Q: What is the target, and where does the binder sit?

A: It is a DUF5348 domain-containing protein from Desulfovibrionaceae, possibly just one domain of it. The binder, an antibody Fv, covers tyrosine-rich strands and neighbouring loops. All structures and outcomes here are computed, not measured.

Q: The target sequence is: MEYTEANIPVEIKHGEYLNFEDGSYLYWESNGEAKNVFLGSGFEPDTEIFPGNSWEFSKSGKQFRLTAKFEDALLVEKL

The starting design is: VH: QVKLVESGGGVVQPGRSLRLSCEASGFTYDSGQVHWVRQAPGKGLEWVAVINLVIGPKYYADSVKGRFTISRDNSKNTVFMQMDSLRAEDTAVYYCHRTLFLDGKVFDYWGQGTLVTVSS VL: DIQMTQSPSTLSASVGDRVTITCRASQSISNKLAWYQQKAGKAPKLLIYKASTLHSGVPSRFSGSGSETDFTLTISSLQPDDVATYYCQQSDVFPLTFGQGTKVEIK

How are residues named?

A: H: and L: mark the antibody's heavy and light chains, and unprefixed residues are the target's. Numbering is sequential along each chain.

Q: The first trial puts threonine in place of H:Asn52, which hydrogen-bonds to Tyr25 and Tyr27, and glycine in place of H:Pro57, which rests on Tyr17 and Tyr25. Is this likely to strengthen binding?

A: No, it probably weakens it greatly. No reliable bound arrangement emerges, so the new contacts are unknown. Shortening one side chain and removing another may leave the tyrosines unsupported.

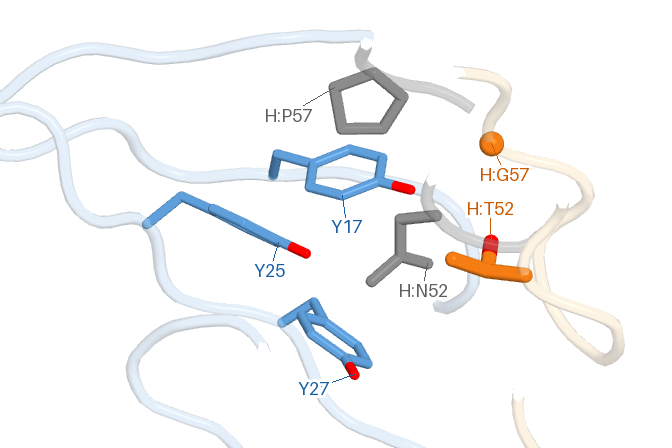
Threonine at H:52 and glycine at H:57 near Tyr17, Tyr25 and Tyr27, with old side chains gray, new ones orange and target residues blue. The close-ups each come from a single predicted structure, whose polar contacts are dashed; the discussion ignores those that don't recur across predictions.

Q: Take lysine in place of H:Pro57, and isoleucine in place of L:Ala34, which touches Phe43. Does this variant retain, exceed or fall short of the starting design's binding?

A: It is predicted to exceed it, becoming the best design so far. H:Lys57 lies along Tyr17 and Tyr25 and hydrogen-bonds to Asn19, while L:Ile34 meets Phe43. Either larger side chain may cover its aromatic partners better, although some hydrogen bonds elsewhere disappear.

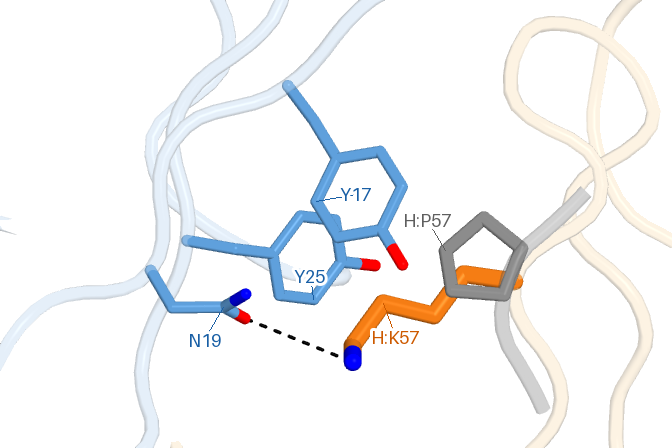
Lysine in place of H:Pro57, with Tyr17, Asn19 and Tyr25.

Q: Suppose tyrosine were in place of L:Phe94, which contacts Tyr25 and Ser41, and valine in place of L:Leu96, which contacts Ser41. Would the binder become poorer?

A: Yes, it is predicted to be poorer. L:Tyr94 adds a hydrogen bond to Tyr25, but L:Val96 only grazes Ser41. The lost packing may outweigh the new bond.

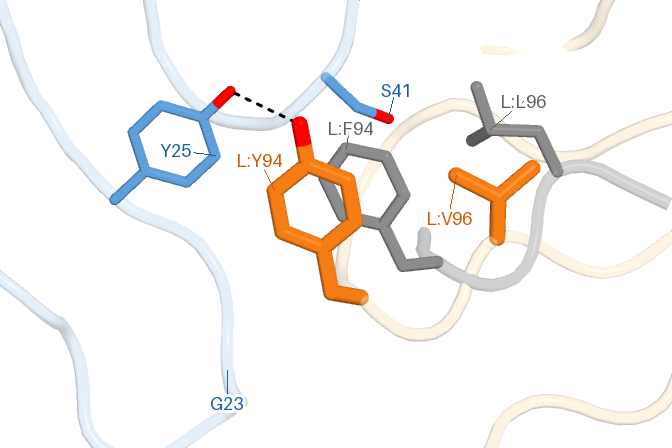
Tyrosine at L:94 and valine at L:96, with Tyr25 and Ser41.

Q: Which way does affinity shift with glutamate in place of L:Ile34, against Phe43, and phenylalanine in place of L:Leu96, against Ser41?

A: Upward; affinity likely rises, and both mutations are kept. Each retains its partner, and the backbone of L:Asp92 gains a hydrogen bond to Ser41. The larger ring may fill the space beside Ser41 better, but the two effects cannot be separated.

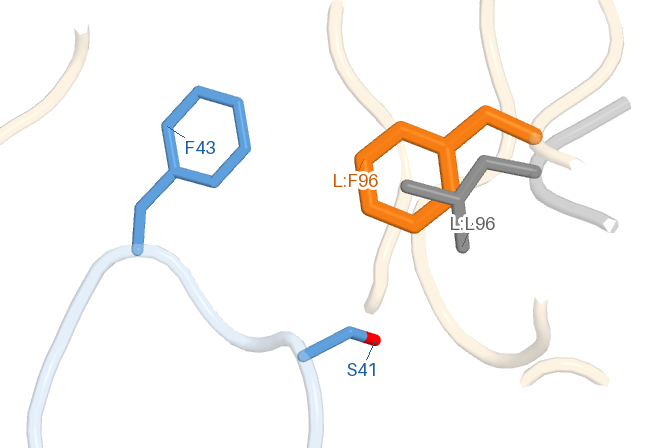
Phenylalanine in place of L:Leu96, with Ser41 and Phe43.

Q: H:Ile55 nestles against Gly15, Tyr17, Tyr25 and Tyr27. Does asparagine in its place leave binding better or worse than in the best design so far?

A: Worse, by prediction. H:Asn55 keeps Gly15 and Tyr17 but loses Tyr25 and Tyr27. A branched hydrocarbon probably suits this aromatic patch better than a polar amide.

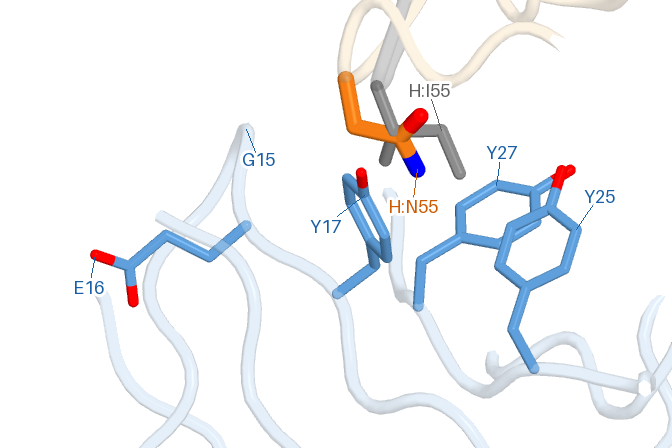
Asparagine in place of H:Ile55, with Gly15, Tyr17, Tyr25 and Tyr27.

Q: Consider valine in place of H:Ser31, which brushes Glu29, and tyrosine in place of H:Phe101, which lies on Glu44 and Pro45. Is that likely to strengthen binding?

A: No, it probably weakens it. H:Val31 presses against Glu29, and H:Tyr101 keeps the old partners. These contacts do not explain the decline.

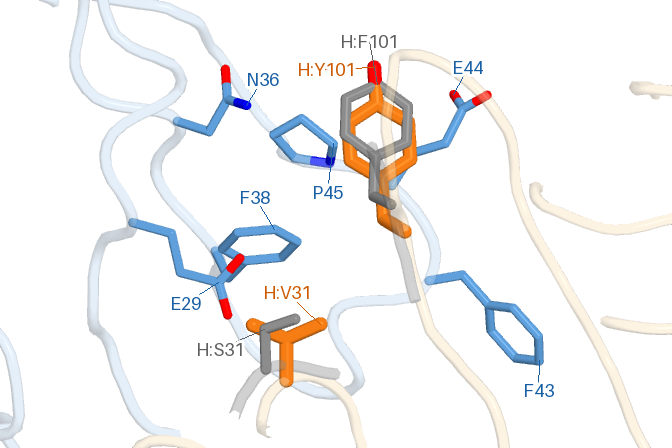
Valine at H:31 and tyrosine at H:101, with Glu29, Glu44 and Pro45.

Q: Now take aspartate in place of that same H:Phe101, and phenylalanine in place of L:Val93, which skims Ser41. How does this measure up to the best design so far?

A: Its predicted binding falls far short. H:Asp101 still touches Pro45 but brings a negative charge close to Glu44, while L:Phe93 makes only glancing contact with Asp22 and Ser41. Trading a ring for charge repulsion is the likelier cause.

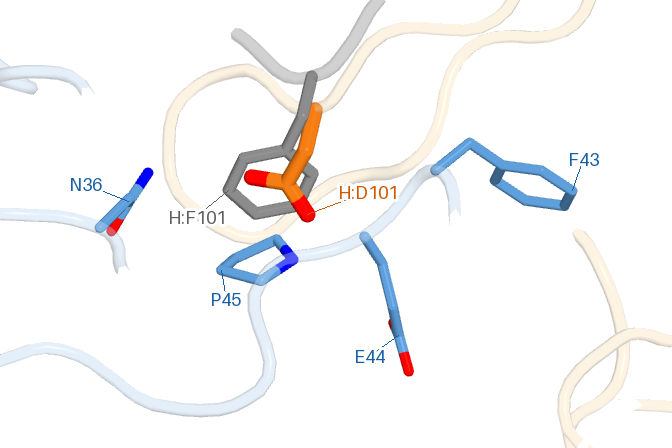
Aspartate in place of H:Phe101, with Phe43, Glu44 and Pro45.

Q: Suppose histidine were in place of H:Gly32, which hardly touches Glu29, and serine in place of L:Phe96, which sits against Ser41. Would the binder become poorer?

A: Yes, probably a poorer one. H:His32 reaches Tyr27, Phe38 and Phe43 and hydrogen-bonds to Tyr27 and the Gly42 backbone, but L:Ser96 has no lasting target contact. Removing the ring may cost more than the histidine supplies.

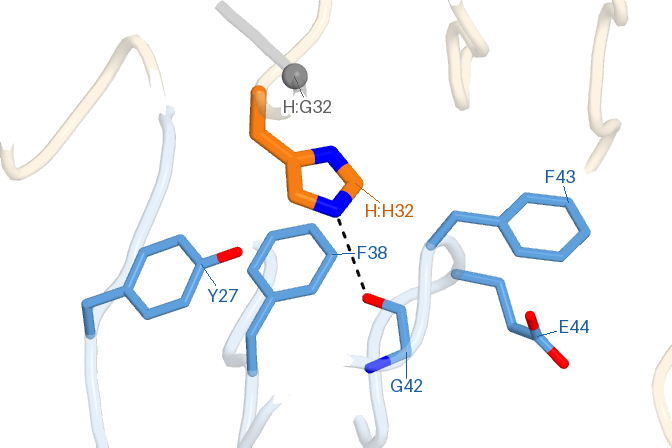
Histidine in place of H:Gly32, with Tyr27, Phe38, Gly42 and Phe43.

Q: Predict the shift in affinity with glycine in place of H:Ser31, at the edge of Glu29, and glutamate in place of H:Asn52, hydrogen-bonded to Tyr27.

A: Downward; affinity likely drops. H:Gly31 loses touch with the target. H:Glu52 hydrogen-bonds to Tyr25 and Tyr27, yet H:Val54 comes off Tyr27. Burying a charge among these rings may be costly.

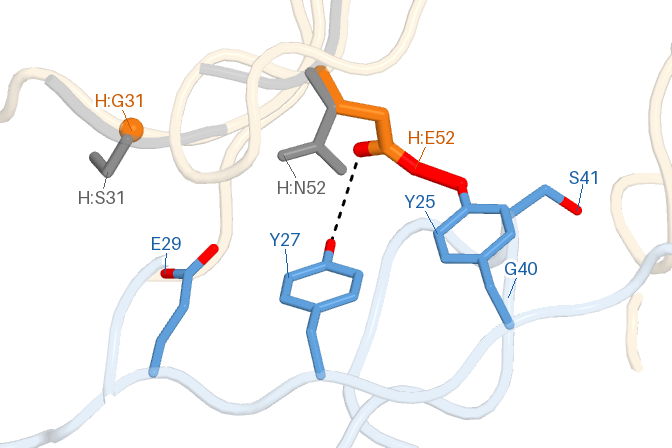
Glutamate at H:52 and glycine at H:31, with Tyr25, Tyr27 and Glu29.

Q: Tell me whether binding is better or worse with leucine in place of H:Val106, which contacts Phe43 and Glu44, and aspartate in place of L:Val93, which skims Ser41.

A: Better, by prediction, and both mutations carry forward. H:Leu106 contacts Phe43 alone, H:His35 joins it there, and L:Asp93 stays peripheral. A closer fit around Phe43 may compensate for L:Lys50 losing its salt bridge to Glu44, and for L:Glu34 now lying near that acid.

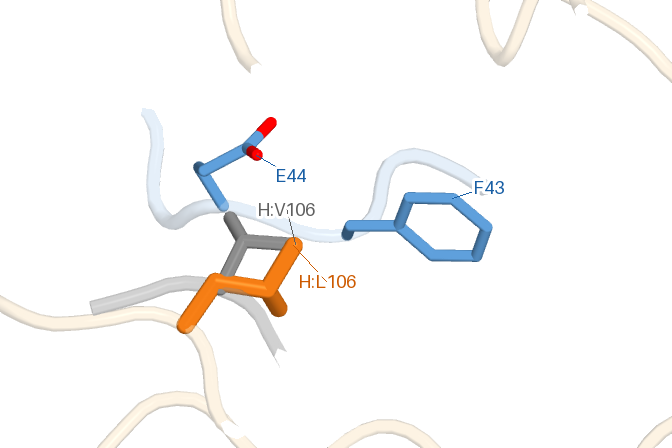
Leucine in place of H:Val106, with Phe43 and Glu44.

Q: Is proline in place of H:Lys57, which lies along Tyr17 and Tyr25, likely to strengthen binding when paired with asparagine in place of L:Asp93, at the fringe of Ser41?

A: No, it probably weakens it. L:Asn93 gains a backbone hydrogen bond to Ser41, but H:Pro57 reaches only Tyr17. This fits a preference for lysine's longer reach, without isolating it.

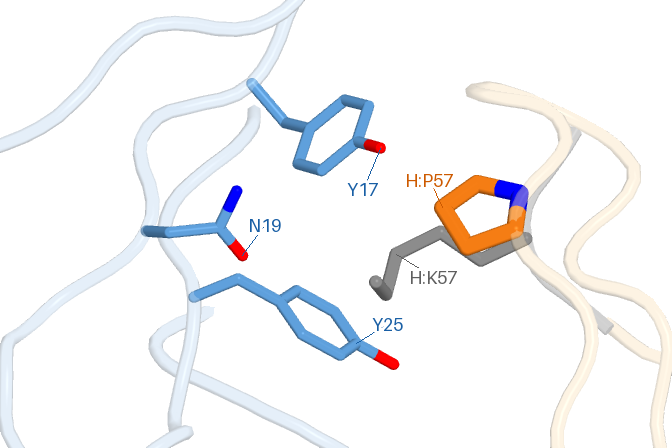
Proline in place of H:Lys57, with Tyr17, Asn19 and Tyr25.

Q: With tryptophan in place of H:Phe101, over Glu44 and Pro45, does binding match, exceed or fall short of the best design so far?

A: It is expected to exceed it, so tryptophan stays. The partners are unchanged, and this is the only mutation. The broader ring probably covers more of the proline and the glutamate's carbon chain.

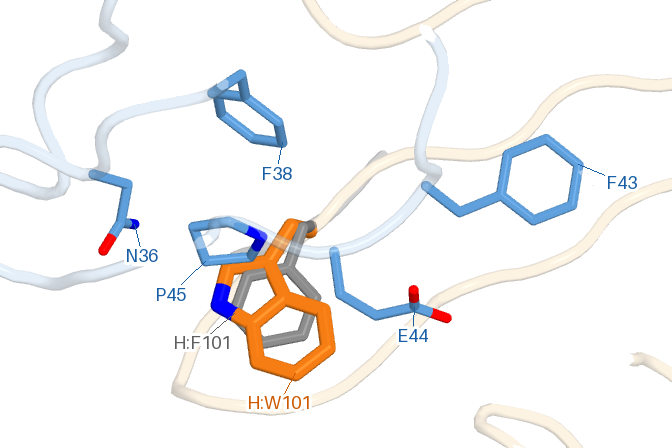
Tryptophan in place of H:Phe101, with Phe43, Glu44 and Pro45.

Q: H:Gln33 hydrogen-bonds to the backbone of Ser41 and Gly42 and touches Phe43, while L:Phe94 rests on Ser41. With phenylalanine in place of H:Gln33 and asparagine in place of L:Phe94, would the binder become poorer?

A: Yes, it is modelled as poorer. H:Phe33 keeps Phe43 but cannot make the glutamine's hydrogen bonds, and L:Asn94 exchanges packing for hydrogen bonds to Ser41. Either loss could be responsible.

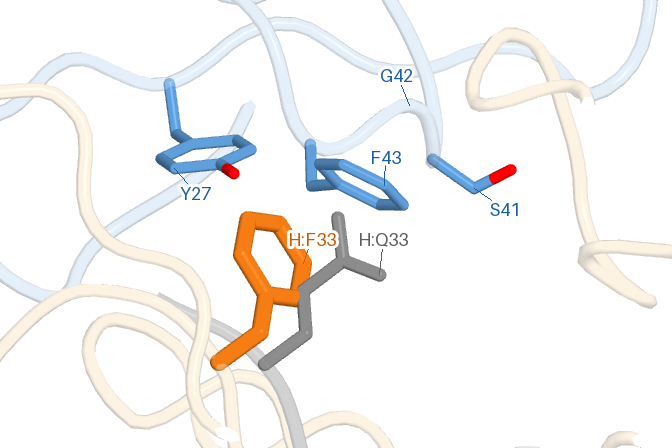
Phenylalanine in place of H:Gln33, with Ser41, Gly42 and Phe43.

Q: Which way does affinity move with arginine in place of H:Ile55, in the tyrosine patch, and valine in place of L:Phe96, which now contacts both Ser41 and Phe43?

A: Downward; affinity likely drops sharply. Like asparagine earlier, H:Arg55 loses Tyr25 and Tyr27, and L:Val96 scarcely reaches its partners. Hydrophobic packing probably suffers in both places, despite a new salt bridge between H:Lys57 and Glu2.

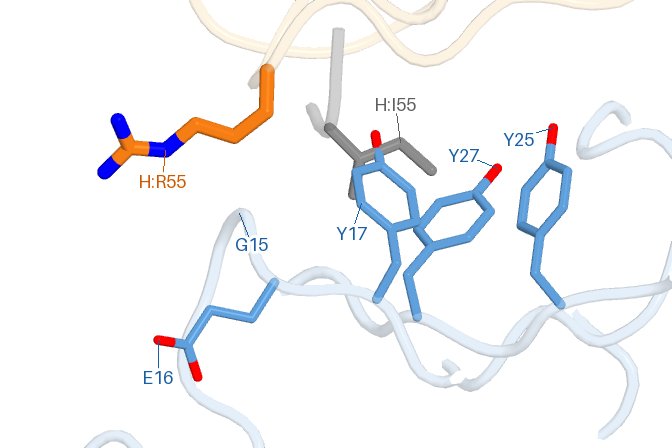
Arginine in place of H:Ile55, with Gly15, Tyr17, Tyr25 and Tyr27.

Q: Is binding better or worse with leucine in place of L:Tyr49, a framework residue grazing Glu44, and aspartate in place of L:Phe94, on Ser41?

A: Worse, the predictions say. L:Leu49 remains marginal. L:Asp94 hydrogen-bonds to Ser41, but H:Gln33 and L:Glu34 slip off Phe43. Again, polar bonds at L:94 may be a poor substitute for the ring.

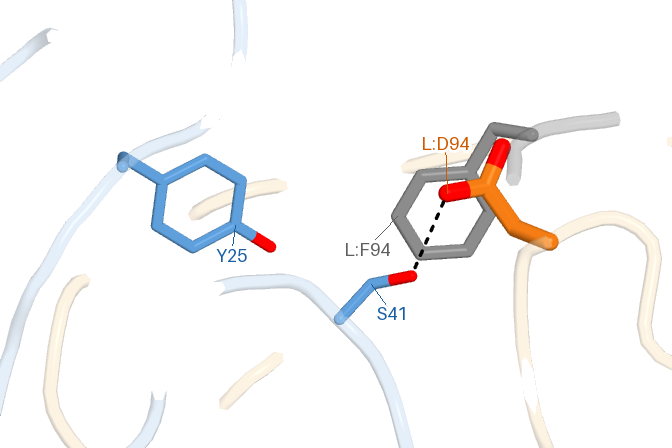
Aspartate in place of L:Phe94, with Tyr25 and Ser41.

Q: L:Glu34 touches Phe43 and lies near the like-charged Glu44. Is lysine in place of L:Glu34 likely to strengthen binding?

A: No, it probably weakens it greatly. L:Lys34 still touches Phe43 but forms no salt bridge with Glu44. H:Gln33 and H:Leu106 lose Phe43, and L:Asp92 loses its bond to Ser41. Although hydrogen bonds appear elsewhere, lysine seems to upset the fit around this loop.

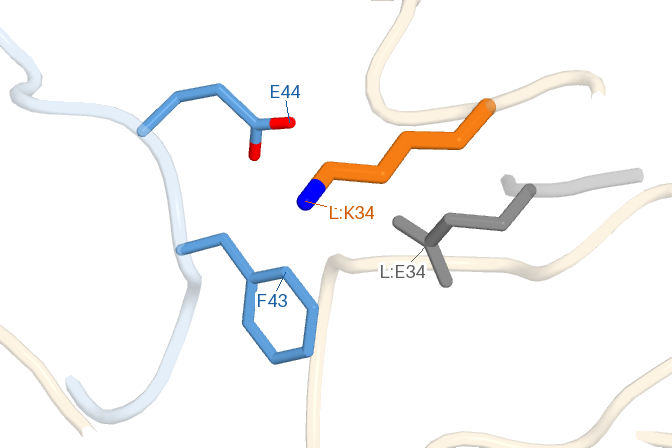
Lysine in place of L:Glu34, with Phe43 and Glu44.

Q: Which design comes out best overall?

A: The one from the tryptophan trial, predicted to bind far better than the start, with a confidently modelled interface. It carries H:Lys57, H:Trp101, H:Leu106, L:Glu34, L:Asp93 and L:Phe96.

Its sequence is: VH: QVKLVESGGGVVQPGRSLRLSCEASGFTYDSGQVHWVRQAPGKGLEWVAVINLVIGKKYYADSVKGRFTISRDNSKNTVFMQMDSLRAEDTAVYYCHRTLWLDGKLFDYWGQGTLVTVSS VL: DIQMTQSPSTLSASVGDRVTITCRASQSISNKLEWYQQKAGKAPKLLIYKASTLHSGVPSRFSGSGSETDFTLTISSLQPDDVATYYCQQSDDFPFTFGQGTKVEIK

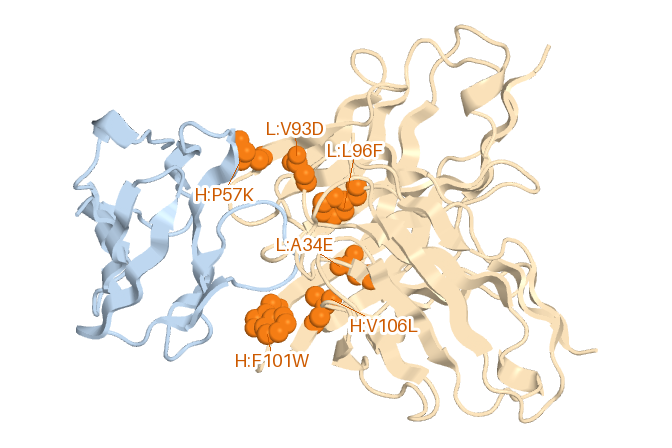
The final complex, with the target pale blue, the binder pale orange and side chains that differ from the start as orange spheres.

Q: What does this target want from a binder?

A: The predictions favor a snug enclosure for Phe43, lined by residues including H:His35, H:Leu106, L:Glu34 and L:Phe96, with H:Gln33 bonding to the adjacent backbone. They favor phenylalanines at L:94 and L:96 against Ser41, and a broad ring at H:101 over Glu44 and Pro45. On the tyrosine patch, they favor branched, hydrophobic H:Ile55, long H:Lys57 and a neutral amide at H:52.

They disfavor polar side chains at H:55 and lysine at L:34, each tested alone. Paired mutations argue less firmly against an acid at H:101, small residues at L:96 and small polar ones at L:94. In these models, extra hydrogen bonds seldom make up for lost packing.